An arginine on a helix of the target, an anti-sigma factor antagonist from a Bacillota bacterium, stands out at this site: it reaches two loops of the starting nanobody, beside a largely nonpolar surface. All structures and binding effects described here come from computation, not experiment.

Target: MEQQFKVLDDVLLVSLTGELDLHTSKPMKDSIDNYLKENPKIKNILMDLEYVDFIDSTGLVVIIGRYRAIQERGGKLIFVKASPRVKRLLEISGVERIASFVDSTNEALLKLGRDSSGR

Starting nanobody: QVQLVESGGGLVQTGGSLRLSCAASGRTFSIFRMGWFRQAPGKEREFVSSIIWIVPLTFYANSVKGRFTISRDNAKNTVYLQMNSLKAEDTAVYYCAASEEDSADFSSPGVYDYWGQGTQVTVSS

This is the structural model for those sequences.
Amino acid sequence: MEQQFKVLDDVLLVSLTGELDLHTSKPMKDSIDNYLKENPKIKNILMDLEYVDFIDSTGLVVIIGRYRAIQERGGKLIFVKASPRVKRLLEISGVERIASFVDSTNEALLKLGRDSSGR
Amino acid sequence: QVQLVESGGGLVQTGGSLRLSCAASGRTFSIFRMGWFRQAPGKEREFVSSIIWIVPLTFYANSVKGRFTISRDNAKNTVYLQMNSLKAEDTAVYYCAASEEDSADFSSPGVYDYWGQGTQVTVSS
């Protein structure tokens, strides 16, 4: 499992590859928590799921917990490029109630009001 | 702090049903998950079921899967455990538990911060 993190103003971009399970969820949780602690300006999390094959129940718990952390800051959780299988997993688990699904990073930034086009 | 009050325990015959309730009060906004554990005489307290507070994601021990259903009522700050097809081995004191921490380990008693007093469930033949 590869995990990459990038701070863009008040957005934390999380890029994940592989499976999000018990072994991979803890490093992701710890990294996100550290970024939030070190960067009080971060309010939003953008999760790029393009290369994510599967998310198990422990992965879902970690995602929901990170949503709670940014909700305390008034922010949003957005999933980018989730496969139909992963999107269905997230929808069945009820995560769509707390997060948006989009097809591109640019669309996600528009939802956060970053790359406004005057629309 | 959070206070938890269980109700709904009792005596029931094998194959019967019971519904347990657990009402949460106090600083309930801090709760991440709630769940049920049980302890039979001479045994360790064991995980039964849990539910995430803000998203109704549920978890079950293998021994109860398909027979027990956990649910919640946000308006009442209450979780329920519907127990069907009860067996003698389900006899135990059932405890409601709540956690503020979002640990991925939902089955260990040690990750839960708050506990109710317990309610007895007895399944007789």

Numbering is sequential along each chain, not by an antibody scheme. The arginine is the target's Arg68, which hydrogen-bonds to the backbone of nanobody Ser30 and Glu100. Mutations are always in the nanobody, and each candidate is built from and compared with the reference, the best design so far.

The first candidate mutates arginine 33 to glycine and alanine 104 to valine, and predicted affinity is essentially unchanged. In CDR3, Val104 keeps alanine's contact with target Thr58 and adds Leu22, while Gly33 in CDR1 gives up a marginal touch on target Val61. The starting design remains the reference.

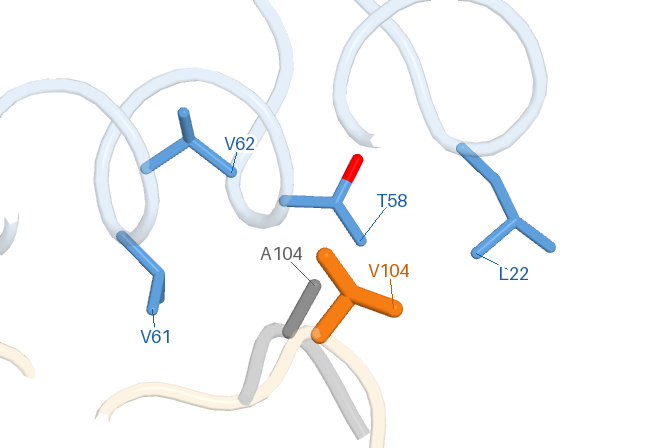
Alanine 104 to valine near target Leu22 and Thr58, with the old side chain gray, the new one orange and target residues blue. Only one of the repeated predictions is pictured each time, with dashes for its possible hydrogen bonds; the discussion ignores those that don't recur across predictions.

Changing aspartate 102 to proline and serine 103 to glycine is predicted to impair binding severely. No reliable pose emerges. Asp102 lies against target Gly65 and forms a salt bridge with Arg66, which proline cannot do; both mutations may also reshape CDR3.

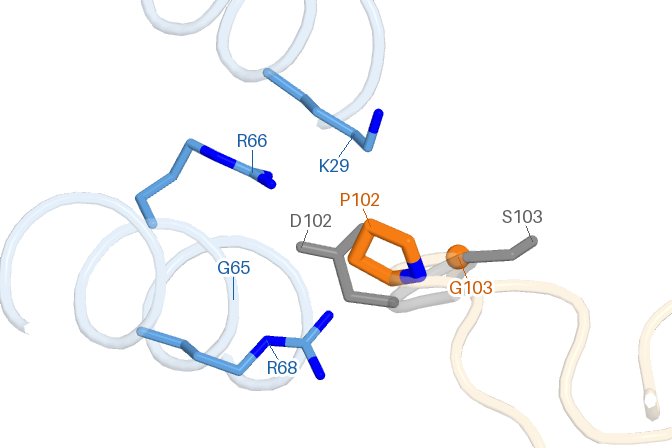
Aspartate 102 to proline and serine 103 to glycine, overlaid on the reference pose near target Gly65 and Arg66.

With phenylalanine 29 to serine and alanine 104 to isoleucine, predicted affinity rises. Position 29 has no stable target contact in either form, and Ile104 rests on target Thr58 as alanine does. A larger side chain may bury more surface, but the contacts do not explain the gain. This candidate becomes the reference.

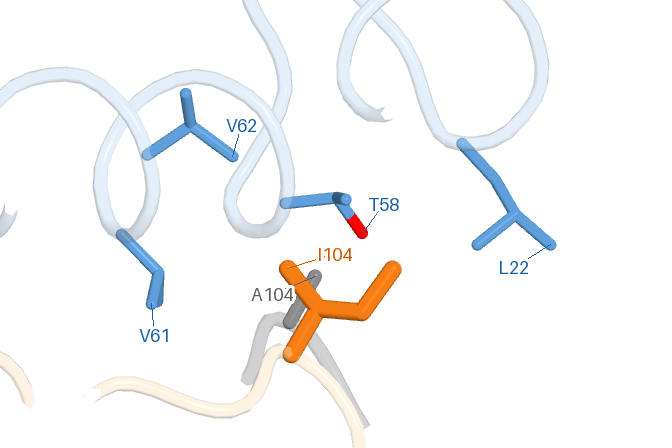
Alanine 104 to isoleucine near target Leu22, Thr58 and Val62.

Phenylalanine 32 to asparagine, valine 55 to glutamine and glutamate 101 to tyrosine together cause a steep fall in predicted affinity. The complex cannot be placed with confidence. In the reference, Phe32 covers target Val61, Ile64, Gly65 and Arg68, and Val55 in CDR2 meets Ile64, Gly94 and Ile98. Polar amides probably suit these surfaces poorly; Glu101 only grazes target Arg68.

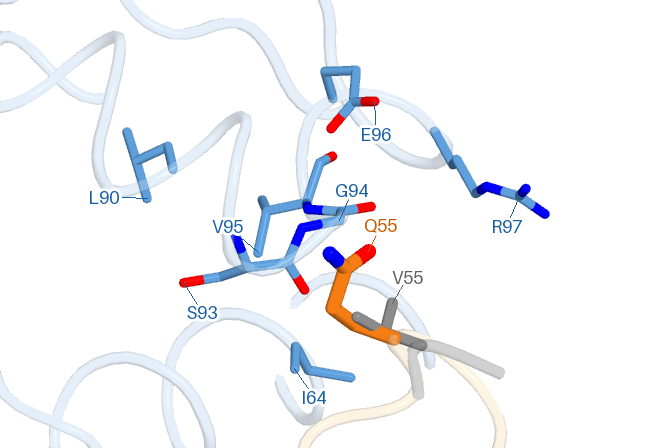
Valine 55 to glutamine, overlaid on the reference pose near target Ile64 and Gly94.

Mutating isoleucine 52 to valine, leucine 57 to phenylalanine and aspartate 102 to glutamine is predicted to impair binding greatly. The pose becomes uncertain. Ile52 and Leu57 normally lie on target Ile64 and Leu60, respectively. Phenylalanine may crowd that surface, and neutral glutamine cannot keep the salt bridge.

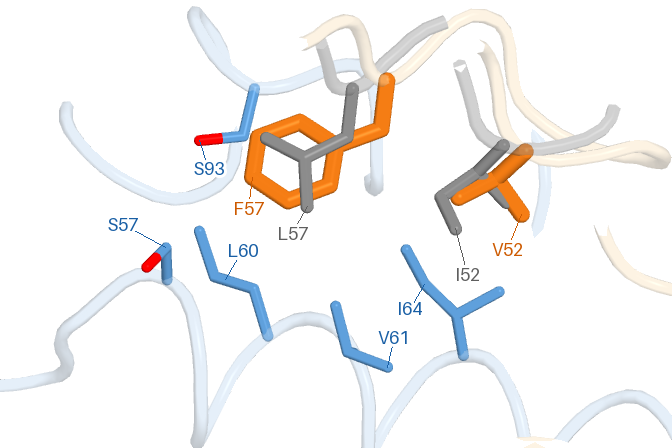
Leucine 57 to phenylalanine and isoleucine 52 to valine near target Leu60 and Ile64.

Predicted affinity falls sharply with phenylalanine 32 to tyrosine and aspartate 102 to tyrosine. No dependable pose is found. Both original residues sit against target Gly65, whose lack of a side chain lets a partner approach the helix closely. Added bulk may disturb this fit, and the charge facing target Arg66 is gone.

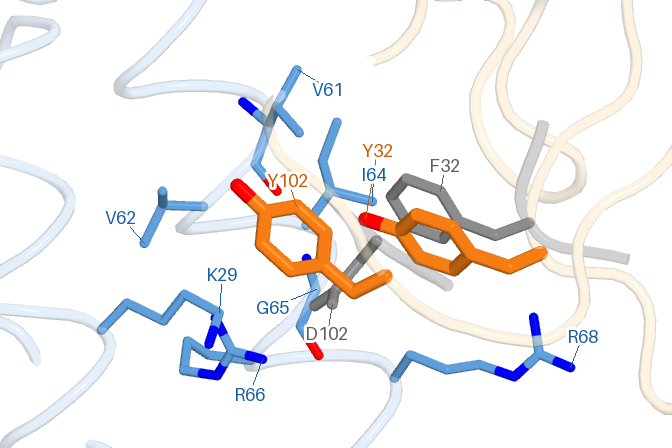
Tyrosine replacing aspartate 102 and phenylalanine 32 near target Gly65, Arg66 and Arg68.

Leucine 57 to asparagine with phenylalanine 59 to tyrosine is predicted to impair binding substantially. Asn57 trades contact with target Leu60 for a hydrogen bond to the backbone of target Ser93. Tyr59 still meets target Ser57 and Val61, and Ile104 gains target Lys26. The new bond may not repay the cost of putting polar groups on a nonpolar patch.

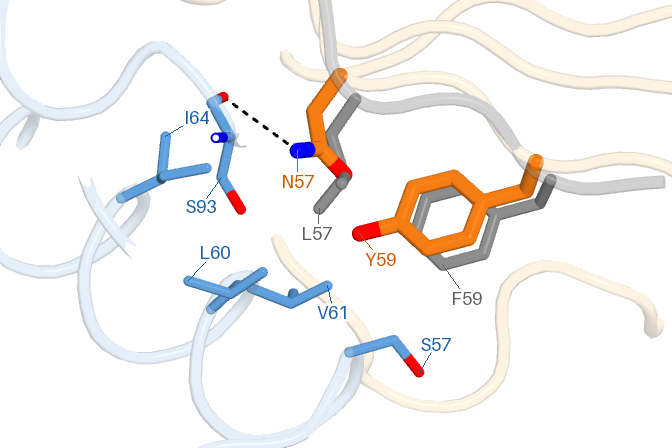
Leucine 57 to asparagine and phenylalanine 59 to tyrosine near target Leu60, Val61 and Ser93.

For isoleucine 54 to valine and aspartate 102 to asparagine, predicted affinity falls a long way. Val54 loses target Tyr67 and only brushes Ile64. Asn102 stays on target Gly65 but offers Arg66 a hydrogen bond in place of a salt bridge. Target Arg68 gains backbone bonds with nanobody Ser29 and Ile31 and loses the one with Glu100. Thinner packing and lost charge could both contribute.

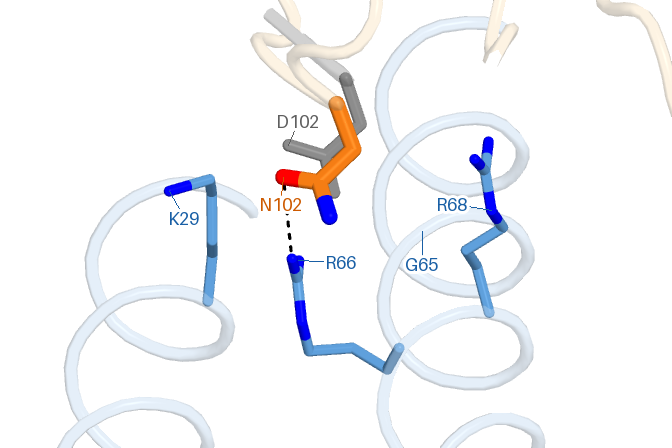
Aspartate 102 to asparagine near target Gly65, Arg66 and Arg68.

Combining leucine 57 to valine, phenylalanine 59 to serine and aspartate 102 to glutamate is predicted to impair binding heavily. The pose is unresolved. Serine removes the ring that covers target Ser57 and Val61, and valine shortens the side chain facing Leu60. Glutamate keeps the charge with a longer reach, but its own effect cannot be separated.

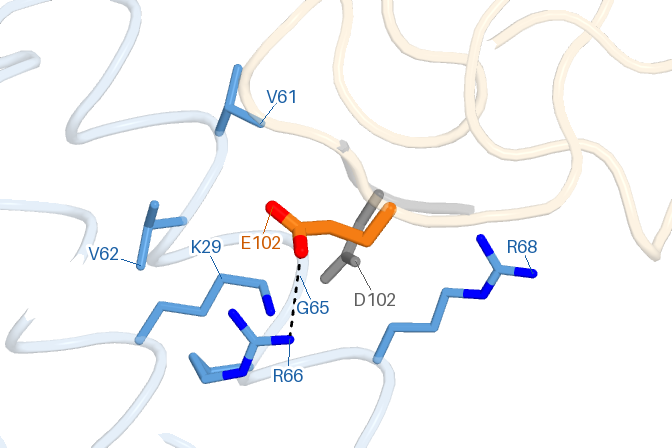
Aspartate 102 to glutamate near target Lys29, Gly65 and Arg66.

Valine 55 to glutamate and aspartate 102 to tyrosine bring a large fall in predicted affinity. No convincing pose results. The pair would place a charge against target Ile64 and Ile98, where shedding water is costly, while removing the charge that complements Arg66.

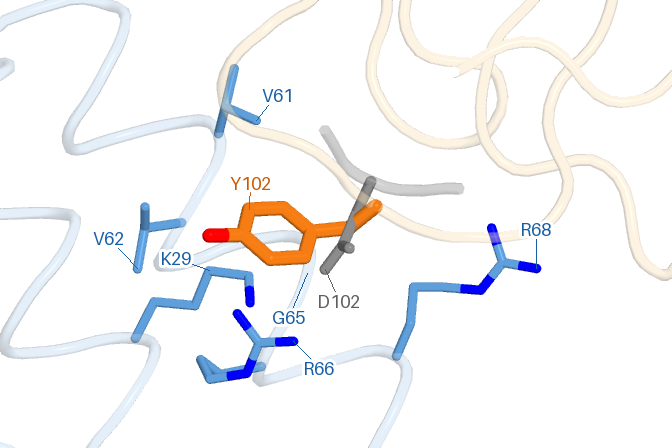
Aspartate 102 to tyrosine near target Gly65 and Arg66.

When leucine 57 goes to lysine and isoleucine 104 to aspartate, predicted affinity falls drastically. The nanobody has no well-defined placement. Charged groups replace the hydrocarbon lying on target Leu60 and Thr58, and may be hard to bury there.

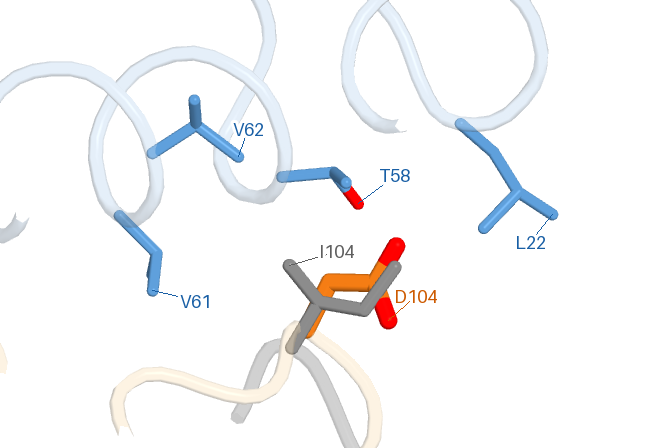
Isoleucine 104 to aspartate near target Leu22 and Thr58.

Mutating valine 55 to alanine, leucine 57 to valine and glutamate 101 to isoleucine is predicted to impair binding. Ala55 retains target Ile64 but no longer reaches Gly94 or Ile98, a plausible cause. Val57 keeps target Leu60, Ile101 makes no lasting contact, and Ile104 picks up target Lys26 and Val62.

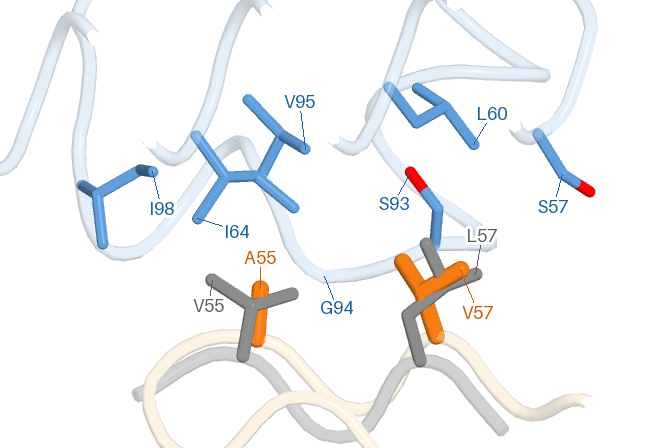
Valine 55 to alanine and leucine 57 to valine near target Leu60, Ile64 and Ile98.

Isoleucine 52 to asparagine with leucine 57 to valine is predicted to improve binding. Asn52 preserves contact with target Ile64, while Val57 meets target Ser57 and Val61 as well as Leu60. Ile54 adds target Arg68, and Ile104 adds target Lys26. CDR2 may seat more closely, although neither mutation can be credited alone. Both pass into the new reference.

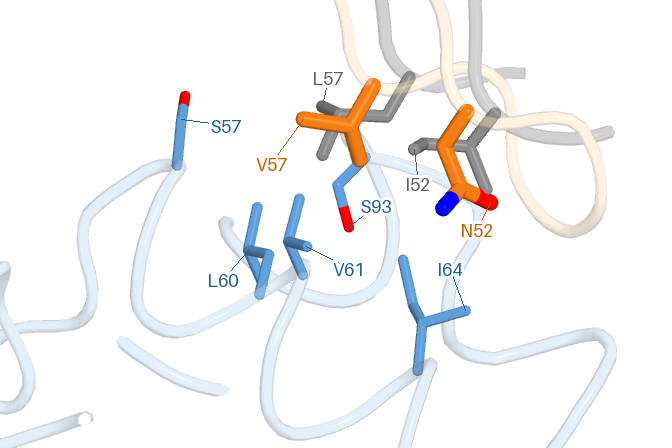
Leucine 57 to valine and isoleucine 52 to asparagine near target Ser57, Leu60, Val61 and Ile64.

With arginine 33 to alanine, isoleucine 54 to proline and valine 57 to leucine, predicted affinity falls steeply. Pro54 keeps target Tyr67 but loses Ile64 and Arg68, Leu57 exchanges target Ser57 for Ile64, and Ala33 has no persistent contact. Asp102 leaves target Gly65 and nears the like-charged target Asp33, suggesting a less favorable seating.

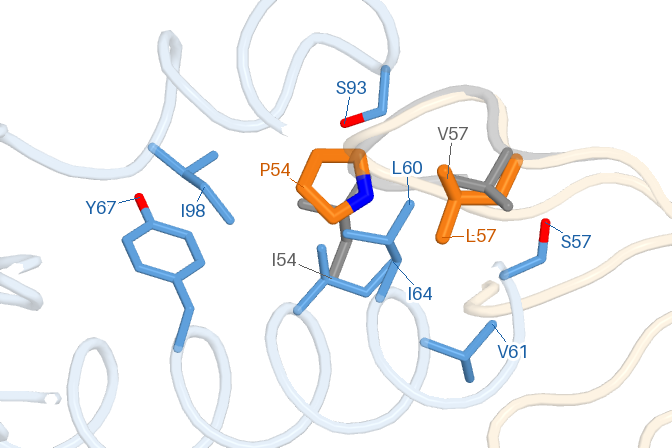
Valine 57 to leucine and isoleucine 54 to proline near target Leu60, Ile64 and Tyr67.

Phenylalanine 32 to leucine, arginine 33 to glycine and aspartate 102 to asparagine are together predicted to impair binding severely. No trustworthy pose remains. In this reference, Asp102 forms salt bridges with target Lys29 and Arg66, which asparagine cannot reproduce. Leucine may also cover the helix around target Gly65 less well than a flat ring.

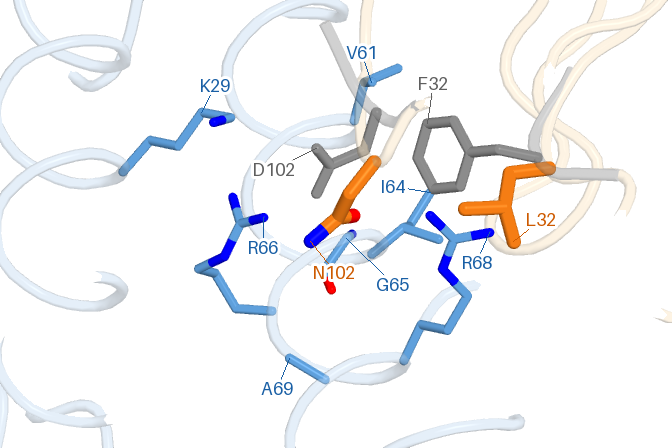
Aspartate 102 to asparagine and phenylalanine 32 to leucine, overlaid on the reference pose near target Lys29, Gly65 and Arg66.

Predicted affinity rises with arginine 33 to methionine, serine 99 to alanine and glutamate 100 to leucine. Met33 packs against target Val61, which arginine only skims, so a flexible nonpolar side chain may suit this spot. Leu100 keeps the bond to target Arg68, which uses the nanobody backbone, and position 99 has no steady contact before or after. The reference takes on all three mutations.

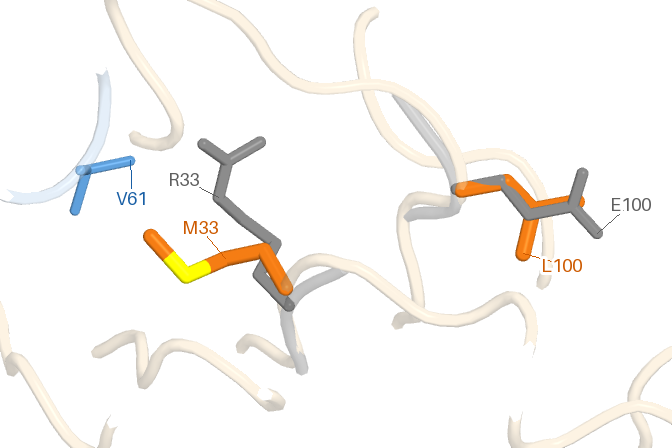
Glutamate 100 to leucine and arginine 33 to methionine, with target Val61.

Isoleucine 54 to tyrosine with valine 55 to phenylalanine is predicted to impair binding. Tyr54 loses target Ile64, Tyr67 and Arg68. Phe55 keeps target Ile64, Gly94 and Ile98 but not Val95, and Met33 leaves target Val61. The rings may be too bulky for this fit.

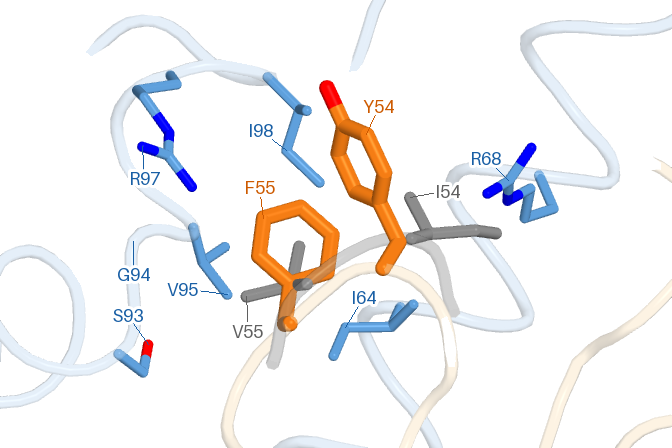
Valine 55 to phenylalanine and isoleucine 54 to tyrosine near target Ile64, Arg68 and Ile98.

The best design overall is therefore the reference carrying Ser29, Met33, Asn52, Val57, Ala99, Leu100 and Ile104. Its predicted binding is far better than that of the start, and its modelled interface is confident.

Final nanobody: QVQLVESGGGLVQTGGSLRLSCAASGRTSSIFMMGWFRQAPGKEREFVSSINWIVPVTFYANSVKGRFTISRDNAKNTVYLQMNSLKAEDTAVYYCAAALEDSIDFSSPGVYDYWGQGTQVTVSS

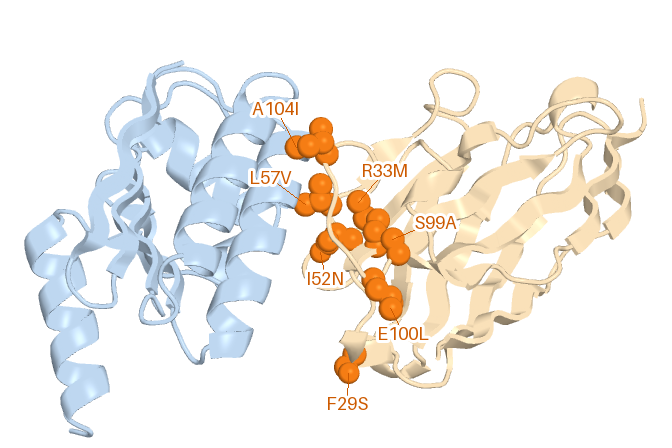
The final complex, with the target pale blue, the nanobody pale orange and side chains that differ from the start as orange spheres.

The predictions favor close nonpolar packing over the target's Leu60, Val61, Ile64 and Ile98. On the nanobody, this means phenylalanine at 32 and 59, medium-sized branched side chains in Ile54, Val55 and Val57, and methionine at 33, with asparagine accommodated at 52. Ile104 extends the interface to target Leu22, Ser25 and Lys26. The favored polar contacts are Asp102 paired with target Arg66 and backbone bonds from positions 30 and 100 to target Arg68.

The predictions disfavor replacing Asp102 or Phe32, shrinking or enlarging Ile54 and Val55, and putting polar or charged side chains at 55, 57, 59 or 104. Every candidate combines mutations, so these preferences are inferred from patterns and are not isolated effects.